Student: The target is a bacterial DUF7660 domain-containing protein.

Target sequence: MELDELLNRVNSRDTFLEFVAALRADLVASNAQETVAPSSPYVPNACDWENPSLERYLQALHTWIEDMGDRISEPPSWRTFADILYAAKIYE

Starting nanobody sequence: QVQLVETGGGLVQAGGSLRLSCATSGFSLFFYTAGWYRQAPGKERELVASINIRGTTEYADSVKGRFTISRDNAKNTISLEMNSLKPDDTAVYYCNISVRRRGGGSNWGQGTQVTVSS

Predicted starting complex, target first:
Amino acid sequence: MELDELLNRVNSRDTFLEFVAALRADLVASNAQETVAPSSPYVPNACDWENPSLERYLQALHTWIEDMGDRISEPPSWRTFADILYAAKIYE
Amino acid sequence: QVQLVETGGGLVQAGGSLRLSCATSGFSLFFYTAGWYRQAPGKERELVASINIRGTTEYADSVKGRFTISRDNAKNTISLEMNSLKPDDTAVYYCNISVRRRGGGSNWGQGTQVTVSS
């Protein structure tokens, strides 16, 4: 099941845990794929890791939460946390 | 799996209006900055408009005040309302999604031709 589909299904602790496991596996696969990112304008995959290091990931997480502001649910749900973790993969 | 399909192009007289639409699939638009770009023959592809995850928009100076970008994350669509069209707006228009706030990236649609006659 694709990471996006698992994200859309998150509504509980168990579905959140499943998503986190898939997110980890996605990073592992990405790291195995290449250490030098291809700079091709024809790459069609919007889902590549932009923030694969811990420092960049945490910065992206912080920035996305800041930019979303009051659009983030209060109180947060399991889905809210999954959205944050997914966004941190790809957000700059 | 990721797809972007542009529609709404055509031939229009100067001063006219068009609405472009971009249907996206294979990903959640919610997480991405989206944009419209254009390329006239013999020219480089240039940014026309972008809209970030908060809905904040950015426009090229040449289209500011005439064009409006919008997004509908629930319908996975990105739109460009084009008013007061000029012959210089003639180009193939492309939608794109980006992981960056200002737009730009690698996921392109096939494009839709906009031709503005004088």

Tutor: All structures and binding outcomes here are computed predictions, not measurements.

Student: Numbering sequentially along each chain, are the binder edits Arg54 to Asn, Val99 to Leu and Asn107 to Tyr likely to make it stickier?

Tutor: No, likely less sticky. CDR2 loses a positive charge and CDR3 gains bulk, but neither this candidate nor the starting design has a reliable placement on the target, so contacts cannot explain the decline.

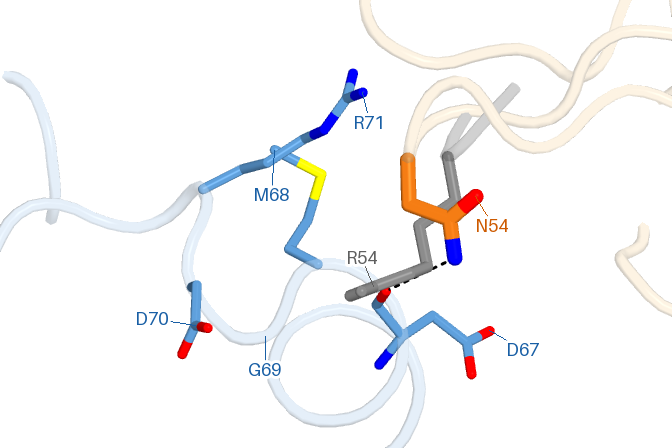
Binder edit Arg54 to Asn is shown with target Asp67, Asp70 and Arg71, with the old side chain gray, the new one orange and target residues blue. Only one of the repeated predictions is pictured each time, with dashes for its possible hydrogen bonds; the text follows the consensus of the predictions, so the two can differ.

Student: How would Tyr32 to Ile with Arg54 to Lys change the interaction?

Tutor: It would likely weaken it. Lysine keeps the CDR2 charge, while isoleucine removes an aromatic ring and hydroxyl from CDR1. The binder's position remains uncertain.

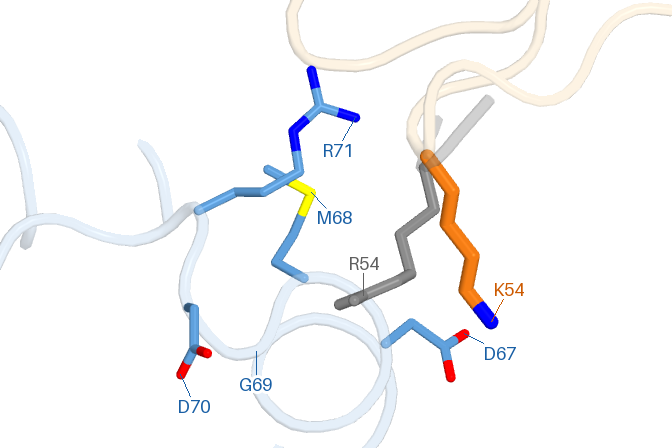
Binder edit Arg54 to Lys appears with target Asp67, Met68 and Asp70.

Student: Should Phe27 to Glu and Arg100 to Tyr go into affinity maturation?

Tutor: No; they are predicted to undermine binding. Both CDR1 and CDR3 shift toward negative charge, though what those side chains face is unclear.

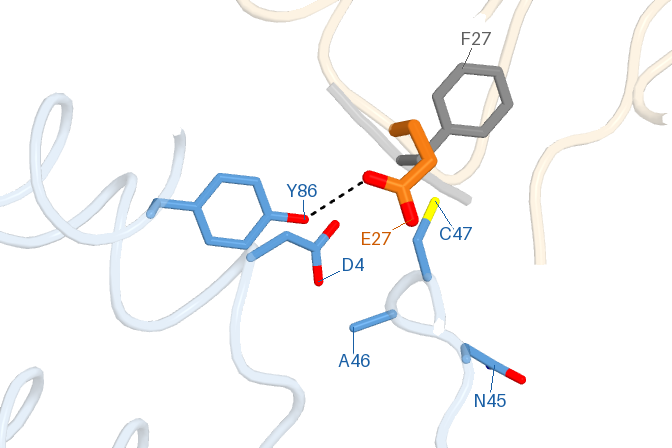
Binder edit Phe27 to Glu appears with target Asp4, Ala46 and Tyr86.

Student: Which binds more tightly, the starting design or a candidate with Ile53 to Asn, Ser106 to Arg and Asn107 to Asp?

Tutor: The starting design, by prediction. The candidate makes a hydrophobic CDR2 position polar and puts opposite charges side by side in CDR3, without settling onto the target.

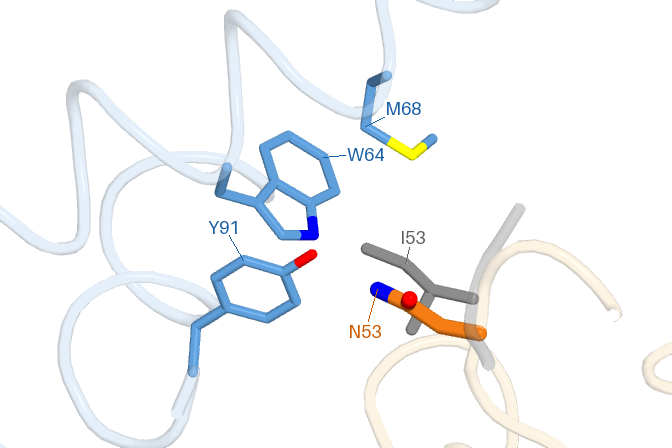
Binder edit Ile53 to Asn appears with target Trp64, Met68 and Tyr91.

Student: Would Phe31 to Tyr, Ile53 to Leu and Arg101 to Lys give a stronger or weaker binder?

Tutor: Weaker, as modelled. Each CDR gets a conservative edit: an added hydroxyl, a shifted branch or a different positive group. No dependable structure shows which matters.

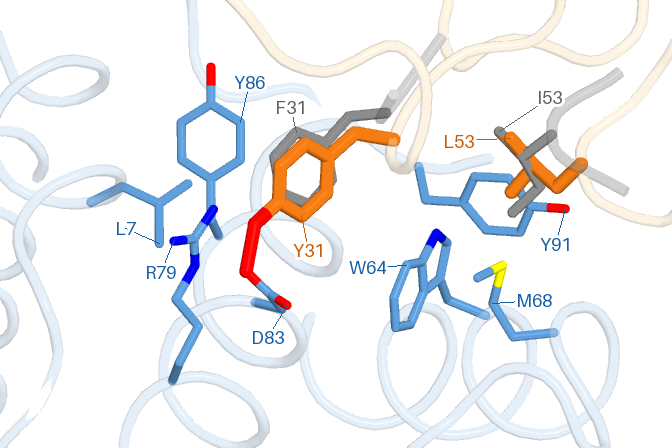
Binder edits Phe31 to Tyr and Ile53 to Leu appear with target Leu7, Trp64 and Tyr91.

Student: Would Asn107 to Phe alone be worth keeping?

Tutor: Not especially; predicted binding barely changes. Swapping an amide for an aromatic ring in CDR3 leaves the placement unresolved, and the starting design stays.

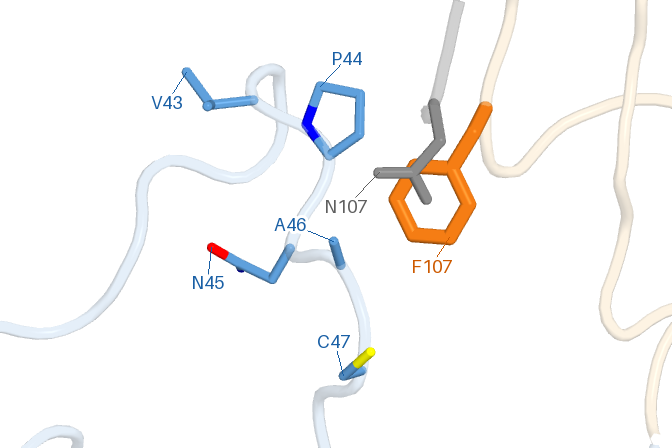
Binder edit Asn107 to Phe appears with target Val43, Pro44 and Asn45.

Student: Are Phe31 to Val, Ile53 to Tyr and Arg101 to Tyr likely to make the binder stickier?

Tutor: No, likely less sticky. CDR1 loses a ring, while CDR2 and CDR3 each gain one. Their contacts are too uncertain to interpret.

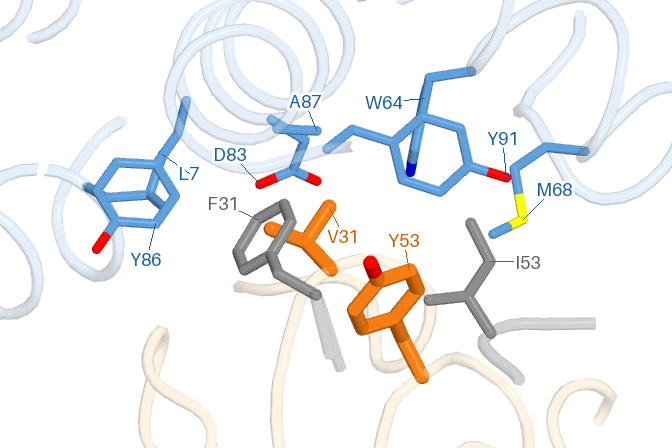
Binder edits Phe31 to Val and Ile53 to Tyr appear with target Trp64, Tyr86 and Tyr91.

Student: How would Phe31 to Leu, Ile97 to Phe and Arg100 to Glu change the interaction?

Tutor: They are expected to weaken it. CDR1 gets a smaller hydrophobic side chain, and CDR3 gets extra bulk and a charge reversal. These effects cannot be separated here.

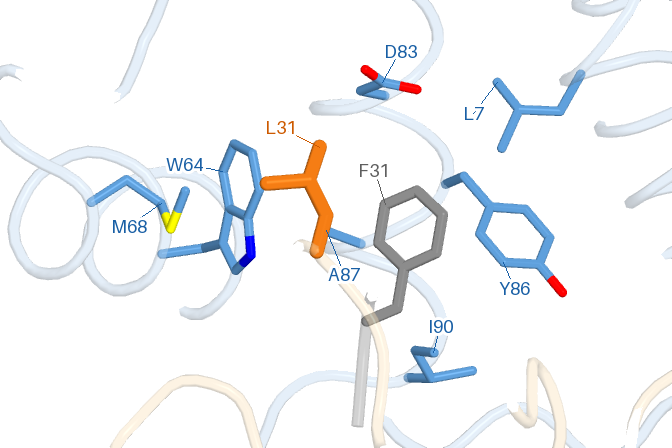
Binder edit Phe31 to Leu appears with target Leu7, Trp64 and Ile90.

Student: Should Phe27 to Asn, Ile53 to Tyr and Val99 to Arg go forward?

Tutor: No; they reduce predicted binding. Hydrophobic residues across the CDRs give way to an amide, a phenol and a positive charge, again without a convincing placement.

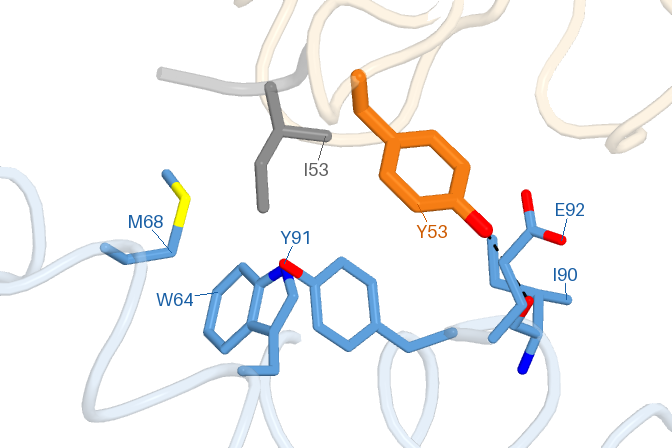
Binder edit Ile53 to Tyr appears with target Trp64, Met68 and Tyr91.

Student: Compare Phe31 to Leu alone with the starting design: which binds more tightly?

Tutor: The starting design is predicted to. Leucine is still hydrophobic, so this isolated edit suggests that the ring's size or flat shape matters in CDR1, although no trustworthy contacts confirm that.

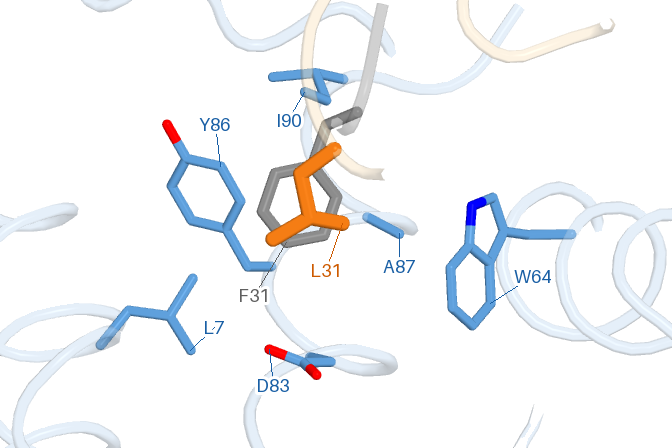
Binder edit Phe31 to Leu appears with target Trp64, Tyr86 and Ala87.

Student: Would Ser28 to Lys, Phe30 to Thr and Val99 to Ile give a stronger or weaker binder?

Tutor: Weaker, by prediction, with no clear structural reason. CDR1 gains a charge and loses a ring, while CDR3 grows slightly. The starting design remains the best design so far.

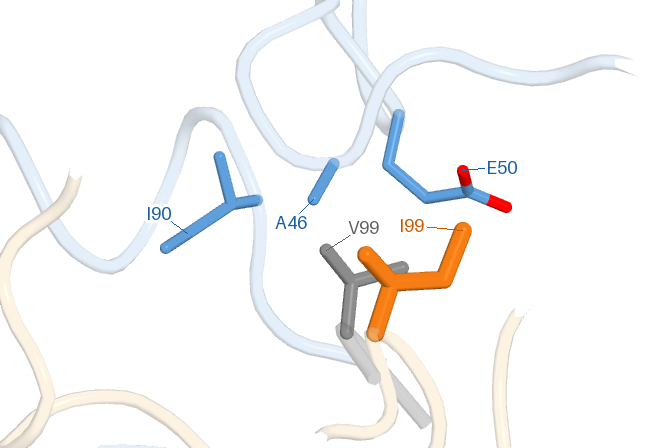
Binder edit Val99 to Ile appears with target Ala46, Glu50 and Ile90.

Student: Would Phe30 to Arg with Gly55 to Glu be worth keeping?

Tutor: Yes, predicted binding improves, and the binder now has a credible placement. In CDR1, Arg30 forms a salt bridge with target Asp83 and a hydrogen bond to target Asn8, despite the nearby positive charge of target Arg79. Phenylalanine's side chain could make neither bond. Glu55, in CDR2, only grazes target Arg71. Arg30 has the richer contacts, but neither edit is tested alone. Both carry forward.

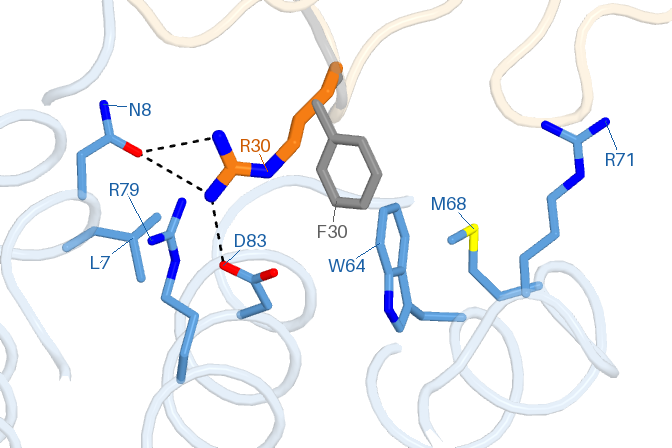
Binder edit Phe30 to Arg appears with target Asn8, Arg79 and Asp83.

Student: Is adding Val99 to Thr likely to make that design stickier?

Tutor: Yes, likely stickier, so it is kept. Valine in CDR3 hardly reaches target Glu50. Threonine sits against target Glu50, Ile90 and Glu92, hydrogen bonding to Glu92 through both side chain and backbone. A hydroxyl in place of a methyl plausibly suits this partly acidic spot. Elsewhere, binder Arg54 trades a hydrogen bond to the target Asp67 backbone for a salt bridge with target Asp70, and binder Arg101 gains a salt bridge with that Asp67.

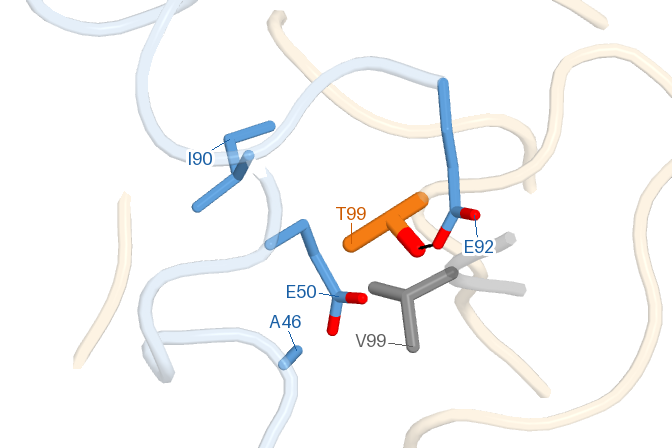
Binder edit Val99 to Thr appears with target Glu50, Ile90 and Glu92.

Student: How would Tyr32 to Ile, Glu55 to His and Arg101 to Ile change the interaction?

Tutor: They would greatly weaken it, as modelled, and are dropped. Beforehand, binder Tyr32 rests against target Ala46 and Ile90 and hydrogen bonds to the Ala46 backbone. Binder Arg101 pairs with target Asp67 and bonds to the target Glu92 backbone, while binder Glu55 makes little contact. Afterward, the binder has no reliable placement. Isoleucine's side chain cannot supply those polar bonds, which may explain the loss, though no single edit can be blamed.

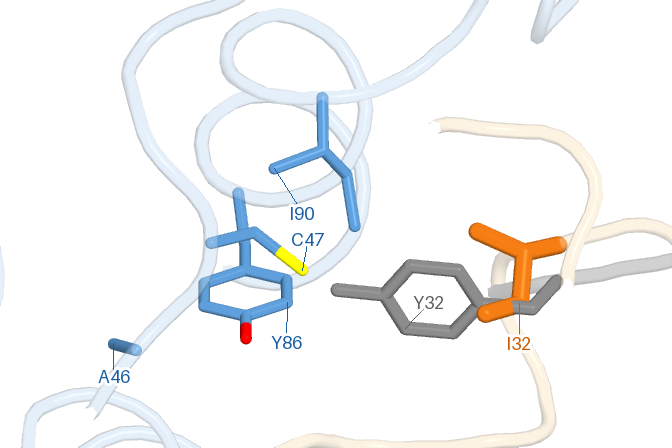
Binder edit Tyr32 to Ile appears with target Ala46, Cys47 and Ile90.

Student: Should Ser28 to Val, Tyr32 to Phe and Ile97 to Phe go into affinity maturation?

Tutor: No; they undermine predicted binding. Binder Val28 packs against target Asp4 and Tyr86, where serine makes little contact, and binder Phe97 meets target Ala46 as isoleucine does. But binder Phe32, lacking the hydroxyl, loses its hydrogen bond and packing with Ala46, keeping only target Ile90. Binder Ile53 and Thr99 also lose packing. Those losses may outweigh the gains, which include a salt bridge from binder Arg101 to target Glu50.

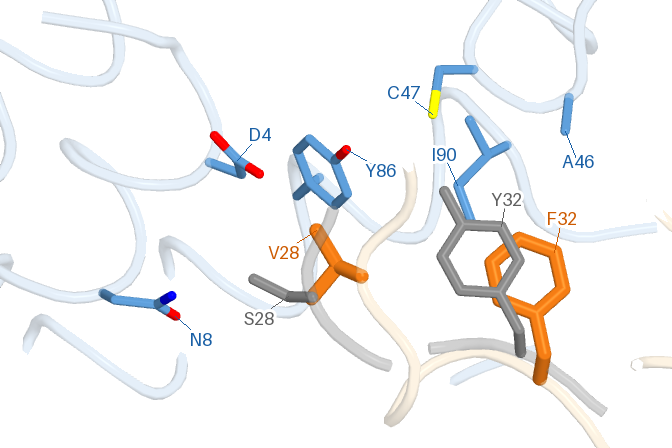
Binder edits Tyr32 to Phe and Ser28 to Val appear with target Asp4, Ala46, Tyr86 and Ile90.

Student: Compare Arg100 to Gly with the best design so far: which binds more tightly?

Tutor: The best design so far, by prediction, so arginine stays. It lies against target Glu92, whereas glycine only brushes target Tyr91 and Glu92. Its CDR3 neighbour Arg101 also loses packing against target Thr63 and Tyr91 and its bond to the Glu92 backbone. Glycine may both remove contact surface and loosen the loop.

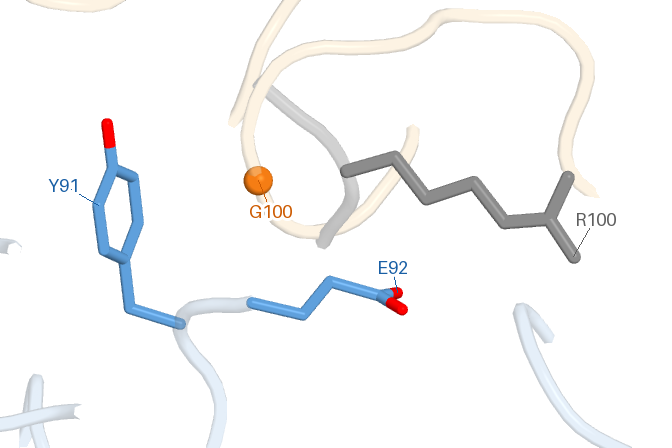
Binder edit Arg100 to Gly appears with target Tyr91 and Glu92.

Student: Would Ser28 to Leu, Ile53 to Pro and Arg54 to Ala give a stronger or weaker binder?

Tutor: Stronger, as modelled, and all three carry forward. Binder Leu28 reaches target Asp4 and Tyr86 with more packing surface than serine offers. In CDR2, Pro53 keeps target Tyr91 but loses Trp64 and Met68. Ala54 gives up the salt bridge with target Asp70, while still touching Met68 and bonding through its backbone to target Arg71. The binder shifts, and its Arg30 and Thr99 lose some contacts too. With so much lost, contacts alone do not explain the improvement.

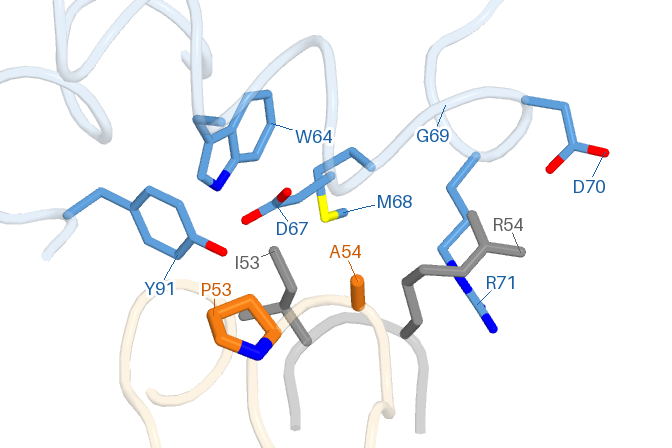
Binder edits Arg54 to Ala and Ile53 to Pro appear with target Met68, Asp70, Arg71 and Tyr91.

Student: Would Leu28 to Trp, Tyr32 to His and Arg101 to Tyr be worth keeping?

Tutor: Yes, computed binding improves. Binder Trp28 lies against target Asp4 and Asn8 and hydrogen bonds to the Asp4 backbone, which leucine's side chain cannot do. Binder His32 keeps target Ile90 and adds Cys47. Binder Tyr101 only skims target Ala46 and Asp48, giving up arginine's packing on Asp48 and backbone bond to target Glu50.

The binder shifts again: its Asn52 bonds to target Tyr91, its Thr99 regains target Ile90, and its Arg100 bonds to the target Trp49 backbone. The benefit may come from the new CDR1 contacts, the repositioning or both.

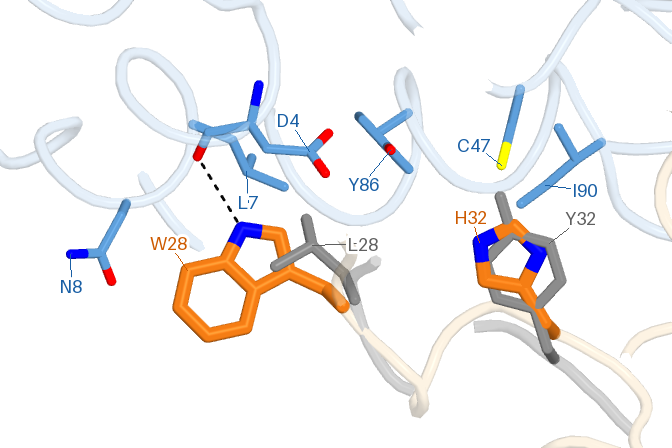
Binder edits Leu28 to Trp and Tyr32 to His appear with target Asp4, Asn8, Cys47 and Ile90.

Student: Which design is best overall?

Tutor: This last candidate, with a confidently modelled interface and far better predicted binding than the start. Its retained edits give Trp28, Arg30, His32, Pro53, Ala54, Glu55, Thr99 and Tyr101.

Final sequence: QVQLVETGGGLVQAGGSLRLSCATSGFWLRFHTAGWYRQAPGKERELVASINPAETTEYADSVKGRFTISRDNAKNTISLEMNSLKPDDTAVYYCNISTRYRGGGSNWGQGTQVTVSS

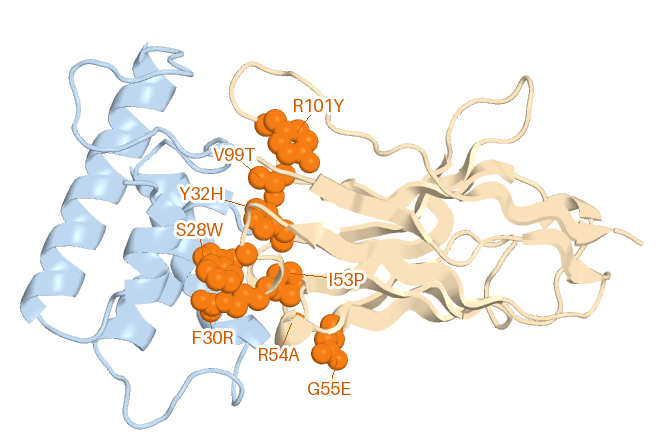
The final complex shows the target pale blue, the binder pale orange and side chains that differ from the start as orange spheres.

Student: What does this target want from a binder?

Tutor: The predictions favor a hydrophobic centre flanked by arginines that meet acidic residues. Binder Phe31 supplies an aromatic ring against target Leu7, Trp64, Tyr86, Ala87 and Ile90. Binder Arg30 pairs with target Asp83, binder Arg100 with target Asp48 and Glu50, and binder Arg102 with target Asp26 and Asp48.

Around these, they favor binder side chains combining packing surface with a polar group: Trp28, His32 and Thr99. In CDR2, compact Pro53 and Ala54 fit beside the hydrogen-bonding Asn52. Of the retained edits, only Val99 to Thr shows its benefit in isolation.

The predictions argue against trimming binder Phe31 to leucine or Arg100 to glycine. Candidates with isoleucine or phenylalanine at binder position 32 also fare worse, though always alongside other edits, so a polar ring looks the safer choice there.